# Side-chain substitutions in a nanobody directed at a HEAT repeat protein

## The starting design

The starting design was a 112-residue nanobody (VHH) modelled against a HEAT repeat domain-containing protein from Planctomycetaceae, or possibly one domain of it. All structures and binding effects described here were computed rather than measured. Residues are numbered sequentially along each chain.

Target: MKLIALCLLTLTLIGCSNSTPAAPEVSPGLTEAQLVPTLQKIAETGKYDDVLQDLTVGLENAGHMQQAVAVQSFQEISDPEDVKKQAAQVLETIKK

Starting nanobody: EVQLVESGGGLVQAGGSLRLSCVASGIGASLKLMAWYRQPPGNERDWVATIFKDRIAYADSVKGRFTVSRDNAKNTLYLQMNSLEPEDTATYYCWDFLRDIWGQGTLVTVSS

In silico complex, binder last:
């Protein structure tokens, strides 16, 4: 009669399928102080996916409208080395 | 090799209009992230406008007077300049961000 207790524990693990996907959140954007370091990291790594929305909104909020348009182009670039170049060009236009 | 060529500059009276063109040519030429800059006589280049797809940003000094558009079939970027002022006098350049290439420029002179 010891097998019944083990089955109860496994049933609680199956309930993990009730995870609700997180609702889309409105991005407050990166702060102005975060903009240049974030672009520098993209220029070094070519990786932007987890920060692009926050970067775009942060640039808009800081009045960097040219750069907010420019960073959207990362999504059309397949080669990470070209993403690095584009991020470096965006950095040059900020002049901070 | 891609090349950019601006055209359409000239002498115009204050309050007038001009339309500039920037043609991209060469193997692999396409318009993606593009900008207009201008260099007034004796000054550094100033940003005018940037376009990517349907997203456009303008410098405050030209907003409402200048309009950027493009024709992807012709690989041509346009700058429609209305209500021109003497301070708009400059050599106008197009810039391809990814390729980091500039055209040779086209001179716009706005007389008072």
């Amino acid at each position: 009669m010891k097998l019944i207790a083990l089955c109860l524990l496994t049933l609680t693990l199956i309930g993990c399928s009730n995870s609700t996907p997180a609702a889309p959140e409105v991005s407050p954007g990166l702060t102005e102080a975060q903009l240049v370091p974030t672009l520098q990291k993209i220029a070094e790594t070519g990786k932007y996916d987890d920060v692009l929305q926050d970067l775009t909104v942060g640039l808009e909020n800081a009045g960097h409208m040219q750069q907010a348009v420019a960073v959207q182009s990362f999504q059309e670039i397949s080669d990470p080395e070209d993403v690095k170049k584009q991020a470096a060009q965006v950095l040059e236009t900020i002049k901070k | 090799e891609v090349q950019l060529v601006e055209s359409g500059g000239g002498l115009v009276q204050a309050g007038g209009s001009l339309r500039l063109s920037c043609v991209a040519s060469g193997i692999g030429a396409s318009l993606k992230l593009m900008a207009w800059y201008r260099q007034p006589p004796g000054n550094e280049r100033d940003w005018v406008a940037t376009i990517f797809k349907d997203r456009i940003a303008y410098a405050d000094s030209v907003k409402g007077r200048f309009t950027v558009s493009r024709d992807n079939a012709k690989n041509t970027l346009y700058l429609q300049m209305n209500s021109l002022e003497p301070e708009d006098t400059a050599t106008y350049y197009c810039w391809d961000f990814l390729r980091d290439i500039w055209g040779q420029g086209t001179l716009v002179t706005v007389s008072s």

The nanobody lay against a largely helical surface. Its framework residues Tyr37 and Trp47, with Thr50 of CDR2, gathered around target Gln66. CDR2 extended from target Met65 to Glu76, where binder Lys53 formed a salt bridge. Leu33 of CDR1 rested near target Ala70, while CDR3 reached across to target Gln86, Gln89 and Thr93. Each candidate was made from the best design so far, the incumbent, and compared with it.

## Leu33Ile

Binder Leu33 packed against target Ala70, Ser73 and Gln86. The Leu33Ile binder was predicted to bind less avidly than the incumbent. Isoleucine kept only Ala70, and binder Leu98 lost its backbone hydrogen bond to target Gln86, although binder Phe97 gained target Gln89 and Val90. Branching nearer the backbone may have altered the fit, but this mixed exchange offered no clear explanation.

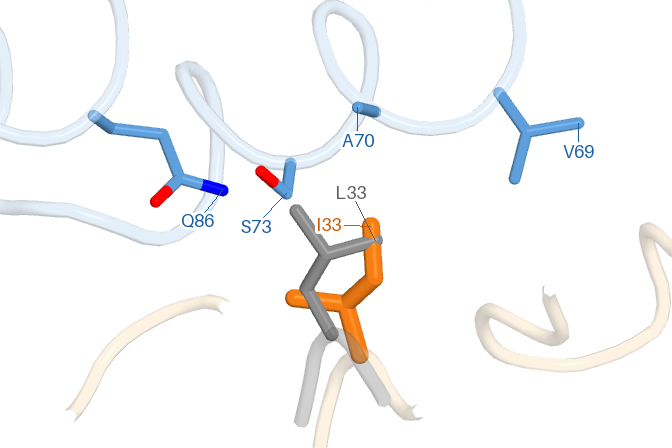
Leu33Ile beside target Val69, Ala70, Ser73 and Gln86, with the old side chain gray, the new one orange and target residues blue. Dashes in these pictures mark polar contacts in a single prediction; the description keeps to bonds found in a majority of the models.

## Phe52His

In CDR2, Phe52 lay across target Gln72, Ser73 and Glu76. The modelled Phe52His complex was less tight than the incumbent's. Histidine retained Ser73 and Glu76 but lost Gln72, suggesting that its smaller, more polar ring covered the helix less well.

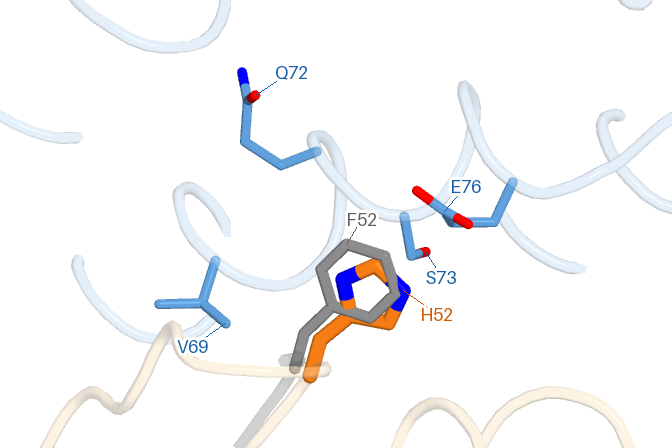
Phe52His with target Val69, Gln72, Ser73 and Glu76.

## Leu33Val

Valine next replaced the leucine that touched target Ala70, Ser73 and Gln86. The Leu33Val mutant was expected to bind more avidly, and it became the incumbent. Like isoleucine, valine touched only Ala70, and the backbone hydrogen bond from binder Leu98 disappeared. Binder Phe97, however, now reached target Thr93 as well as Gln89 and Val90. The smaller residue may have let that ring settle better, although such similar contacts only partly explained the opposite outcomes.

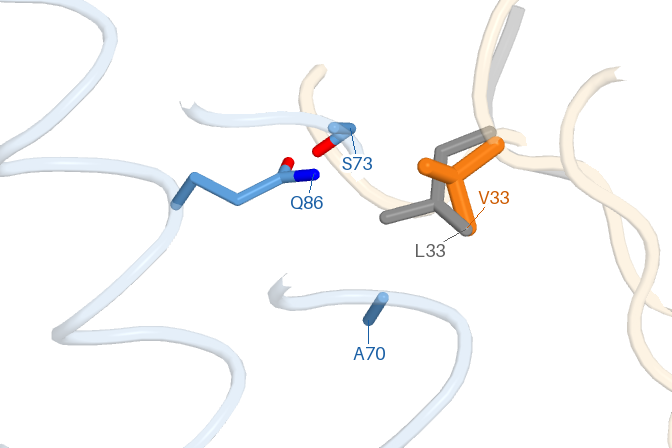
Leu33Val with target Ala70, Ser73 and Gln86.

## Ala57Val

Ala57 of CDR2 rested on target Met65. With Ala57Val, the binder was predicted to be less avid than the incumbent. Valine kept Met65 and added target Val69. Such hydrophobic contact is often favorable, but here the extra bulk may have crowded an already close approach.

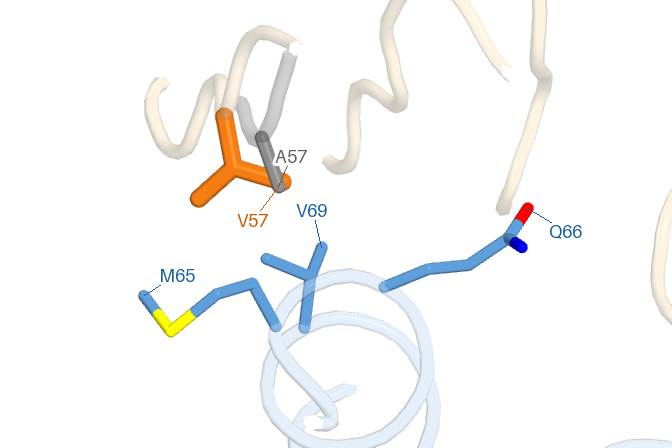
Ala57Val with target Met65, Gln66 and Val69.

## Phe97Val

In the incumbent, Phe97 of CDR3 contacted target Gln66, Ala70, Gln86, Gln89, Val90 and Thr93, and its backbone hydrogen-bonded to Gln89. The Phe97Val complex was computed to be far less tight. Valine merely grazed Gln86, and binder Trp47 lost a hydrogen bond to target Gln66. A short, branched side chain probably could neither fill the space nor support the loop's placement.

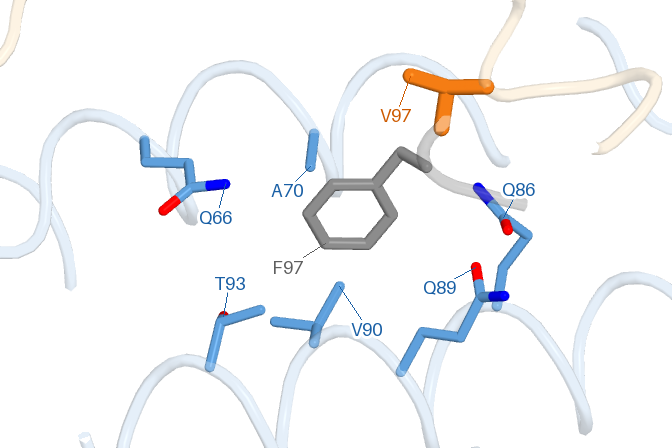
Phe97Val with target Gln66, Ala70, Gln86, Gln89, Val90 and Thr93.

## Asp100Leu

Asp100, also in CDR3, lay against target Gln89. The Asp100Leu mutant was expected to bind far less avidly than the incumbent. Leucine preserved that contact, but binder Trp47 and Thr50 lost their hydrogen bonds to target Gln66. Aspartate may have suited the polar glutamine better or helped shape the loop, since local packing alone did not explain the decline.

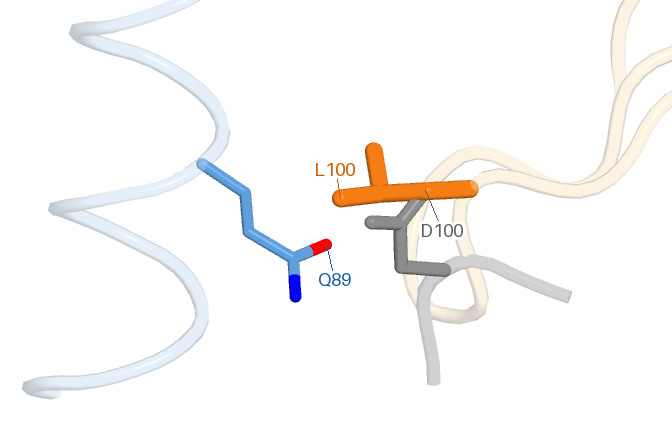
Asp100Leu beside target Gln89.

## Ala35Pro

Ala35 of CDR1 only brushed target Gln66. The binder carrying Ala35Pro was predicted to bind less avidly than the incumbent. Proline packed against Gln66, but that residue lost its hydrogen bond with binder Trp47 and its contact with binder Phe97. Proline restricts the backbone and lacks an amide hydrogen, so it may have distorted the strand beneath these neighbors.

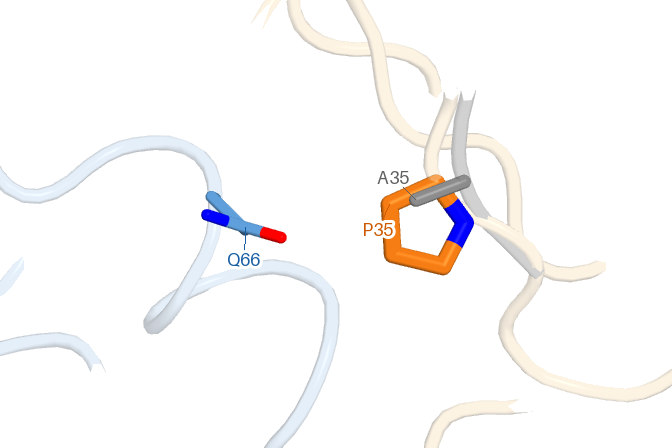
Ala35Pro beside target Gln66.

## Trp95Phe

Trp95, at the base of CDR3, leaned on target Thr93. The modelled Trp95Phe complex was less tight than the incumbent's. Phenylalanine touched target Gln89 instead, which suggested that the larger indole was better able to reach along this helix.

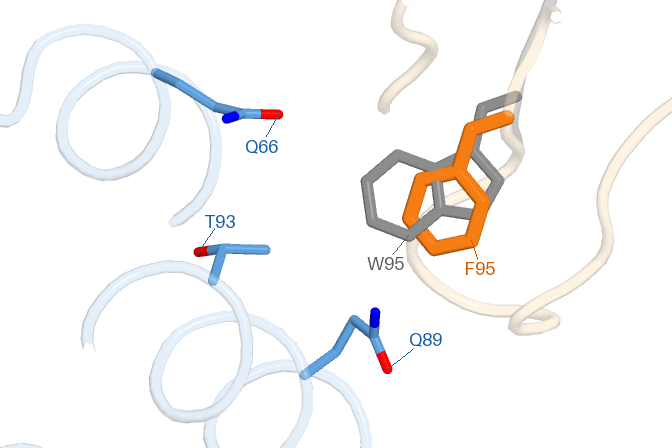
Trp95Phe with target Gln66, Gln89 and Thr93.

## Phe52Glu

Glutamate replaced the binder ring that covered target Gln72, Ser73 and Glu76. Predicted avidity for the Phe52Glu mutant fell far below the incumbent's. The new side chain contacted target Val69, Gln72 and Ser73, but brought a negative charge close to Glu76. Repulsion probably compounded the loss of the aromatic surface.

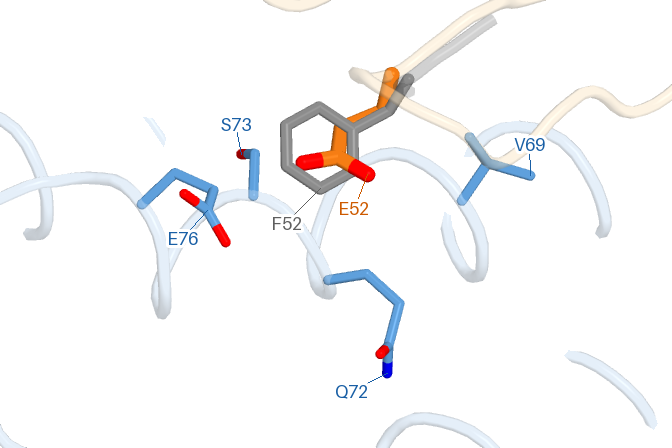
Phe52Glu with target Val69, Gln72, Ser73 and Glu76.

## Thr50Ile

Binder Thr50 hydrogen-bonded to target Gln66 and packed against both it and Val69. The Thr50Ile binder was expected to bind about as avidly as the incumbent, which was retained. Isoleucine gave up the hydrogen bond but added target Ala70, which binder Val33 no longer touched. Binder Trp47 lost its hydrogen bond to Gln66 while gaining target Met65, binder Phe97 left Gln66, and binder Arg55 formed a hydrogen bond to target Gln72. Gains and losses apparently balanced.

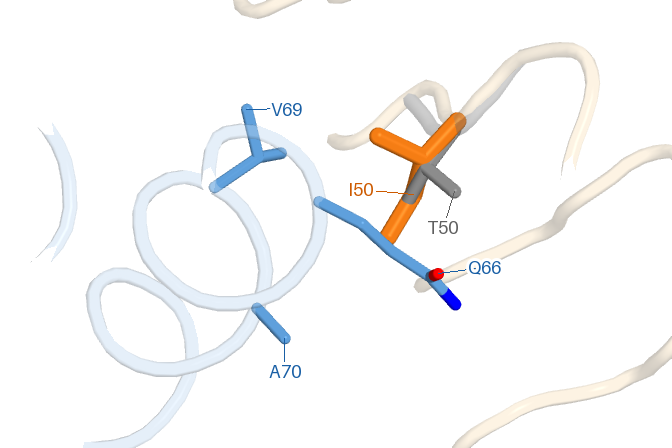
Thr50Ile with target Gln66, Val69 and Ala70.

## Ala57Ile

Isoleucine replaced the binder alanine facing target Met65. The Ala57Ile complex was computed to be less tight than the incumbent's. Isoleucine touched both Met65 and Val69 of the target, while binder Phe97 lost target Gln66. As with valine, the added volume may have hindered seating of the wider interface.

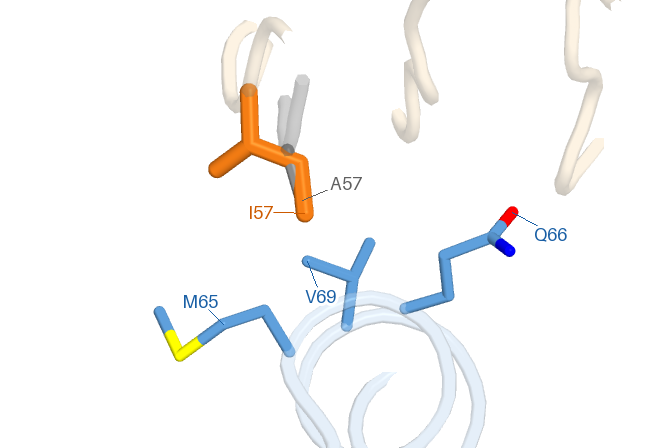
Ala57Ile with target Met65, Gln66 and Val69.

## Leu98Trp

Leu98 of CDR3 contacted target Lys85 and Gln86. The Leu98Trp mutant was predicted to bind more avidly and became the incumbent, carrying Val33 with it. Tryptophan left Lys85, kept Gln86 and reached Ile77 in a target loop. The backbone hydrogen bond to Gln86 returned, although binder Phe97 lost target Gln66. The broad indole probably helped by finding a hydrophobic partner that leucine had not reached.

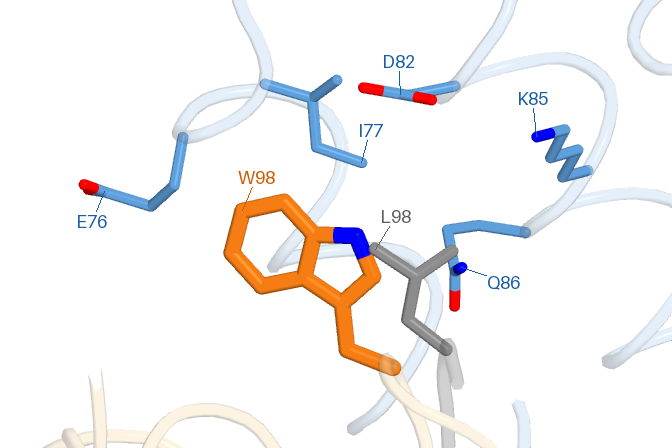
Leu98Trp with target Glu76, Ile77, Asp82, Lys85 and Gln86.

## Ile51Tyr

Ile51 of CDR2 made only marginal contact with target Val69. The binder with Ile51Tyr was expected to bind less avidly than the new incumbent. Tyrosine was equally marginal, so the contacts did not explain the result. This position commonly faces the nanobody core, where a large ring might have disturbed CDR2.

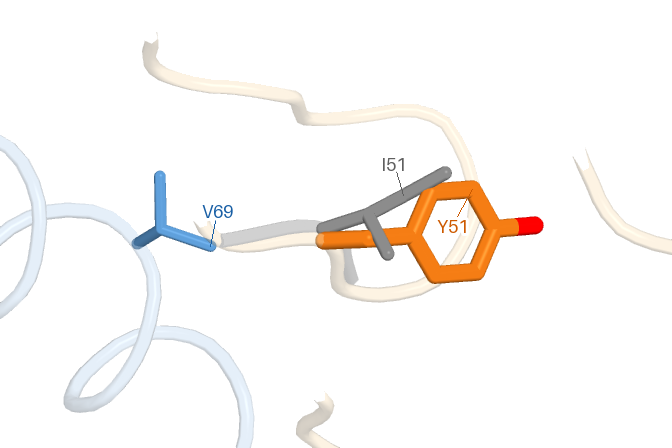
Ile51Tyr near target Val69.

## Ala57Met

Methionine, long and flexible, replaced binder Ala57 against target Met65. The modelled Ala57Met complex was far less tight than the incumbent's. Methionine contacted target Met65 and Val69, just as valine and isoleucine had. The contacts did not account for its greater penalty, but all three results were consistent with limited room.

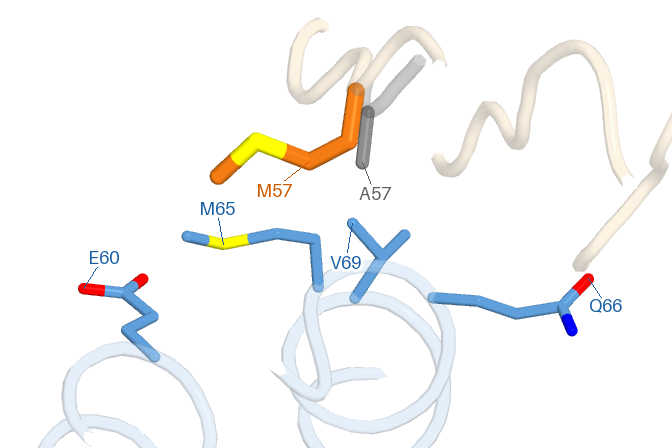
Ala57Met with target Glu60, Met65, Gln66 and Val69.

## Phe97Gln

Binder Phe97 now packed against target Ala70, Gln89, Val90 and Thr93. The Phe97Gln mutant was predicted to bind about as avidly as the incumbent, and the substitution was not carried forward. Glutamine lost the ring's packing but made a backbone hydrogen bond to Gln89. Binder Trp98 gained target Glu76, while binder Tyr37 and Thr50 lost packing on target Gln66, and Thr50 also its hydrogen bond.

Parity despite these losses was not well explained by the contacts. Unbranched glutamine may have suited the loop better than valine, or Trp98, absent when valine was tried, may have reduced reliance on the ring.

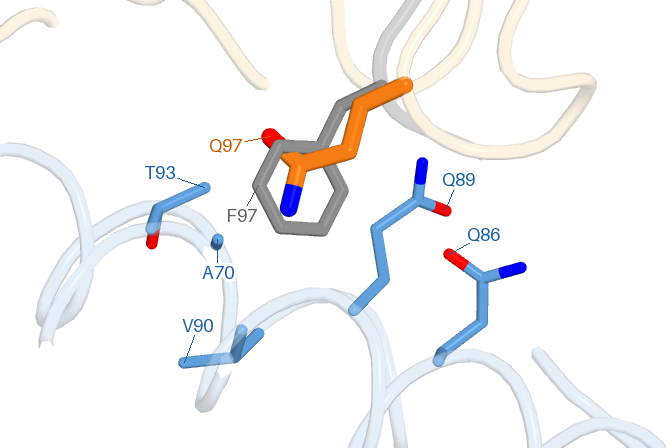
Phe97Gln with target Ala70, Gln86, Gln89, Val90 and Thr93.

## Phe52Ile

Isoleucine replaced binder Phe52 over target Gln72, Ser73 and Glu76. The Phe52Ile binder was expected to bind far less avidly than the incumbent. It could not be placed reliably on the target, so no new contacts could be assigned. Hydrophobicity alone seemed insufficient to replace the flat ring.

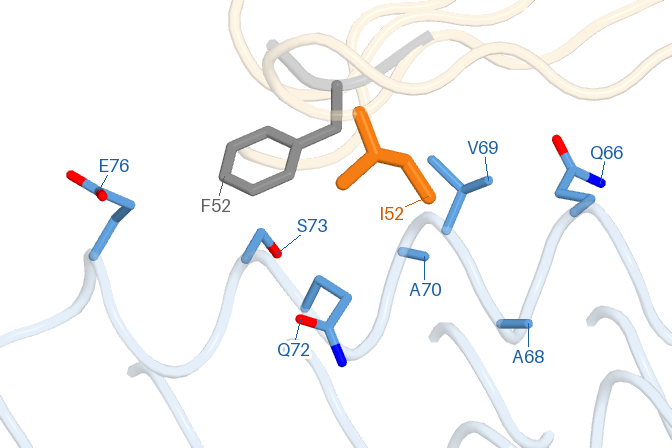
Phe52Ile laid onto the earlier design's pose, with target Gln66, Ala68, Val69, Ala70, Gln72, Ser73 and Glu76.

## Phe52Val

Valine was substituted for the same phenylalanine, which spanned target Gln72, Ser73 and Glu76. The Phe52Val complex was computed to be far less tight than the incumbent's, and its binding orientation was again uncertain. Histidine, the only aromatic replacement, had thus been the least damaging, suggesting that ring shape mattered here.

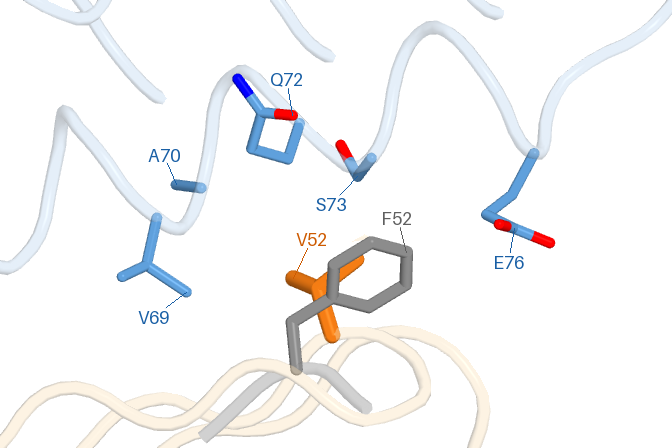
Phe52Val with target Val69, Ala70, Gln72, Ser73 and Glu76.

## The resulting design

The best design was Leu33Val + Leu98Trp. It was predicted to bind more tightly than the starting nanobody, and its modelled interface was of moderate confidence.

Final nanobody: EVQLVESGGGLVQAGGSLRLSCVASGIGASLKVMAWYRQPPGNERDWVATIFKDRIAYADSVKGRFTVSRDNAKNTLYLQMNSLEPEDTATYYCWDFWRDIWGQGTLVTVSS

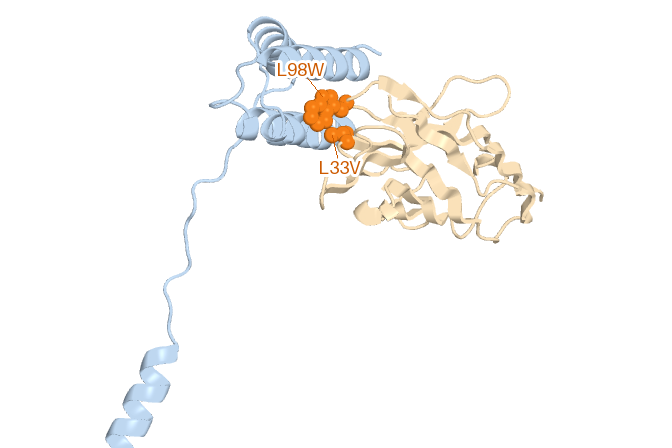
The whole final complex, with the target pale blue, the binder pale orange and the side chains that differ from the start as orange spheres.

## What the target asks of a binder

The predictions favored large aromatics at three binder positions: Phe52 across target Gln72, Ser73 and Glu76, Trp95 against target Gln89 and Thr93, and Trp98 between target Ile77 and Gln86. Binder position 97 accepted phenylalanine or, alongside Trp98, glutamine. Smaller residues were preferred at binder position 33, with valine against target Ala70, and at position 57, with alanine against target Met65.

Polar contacts completed the modelled interface. Binder Asp100 hydrogen-bonded to target Gln89, and binder Tyr37, Trp47 and Thr50 to target Gln66, although position 50 tolerated isoleucine. The salt bridge from binder Lys53 to target Glu76 was present in the final design, but its contribution was not tested.

The predictions disfavored a negative charge beside target Glu76 and any of the tested replacements for binder Phe52. They also argued against bulk at binder position 57, isoleucine at 33, proline at 35, tyrosine at 51, phenylalanine at 95, valine at 97 and leucine at 100. Added hydrophobic volume was favored where it reached target Ile77, and was best avoided where the binder already lay close to target Met65.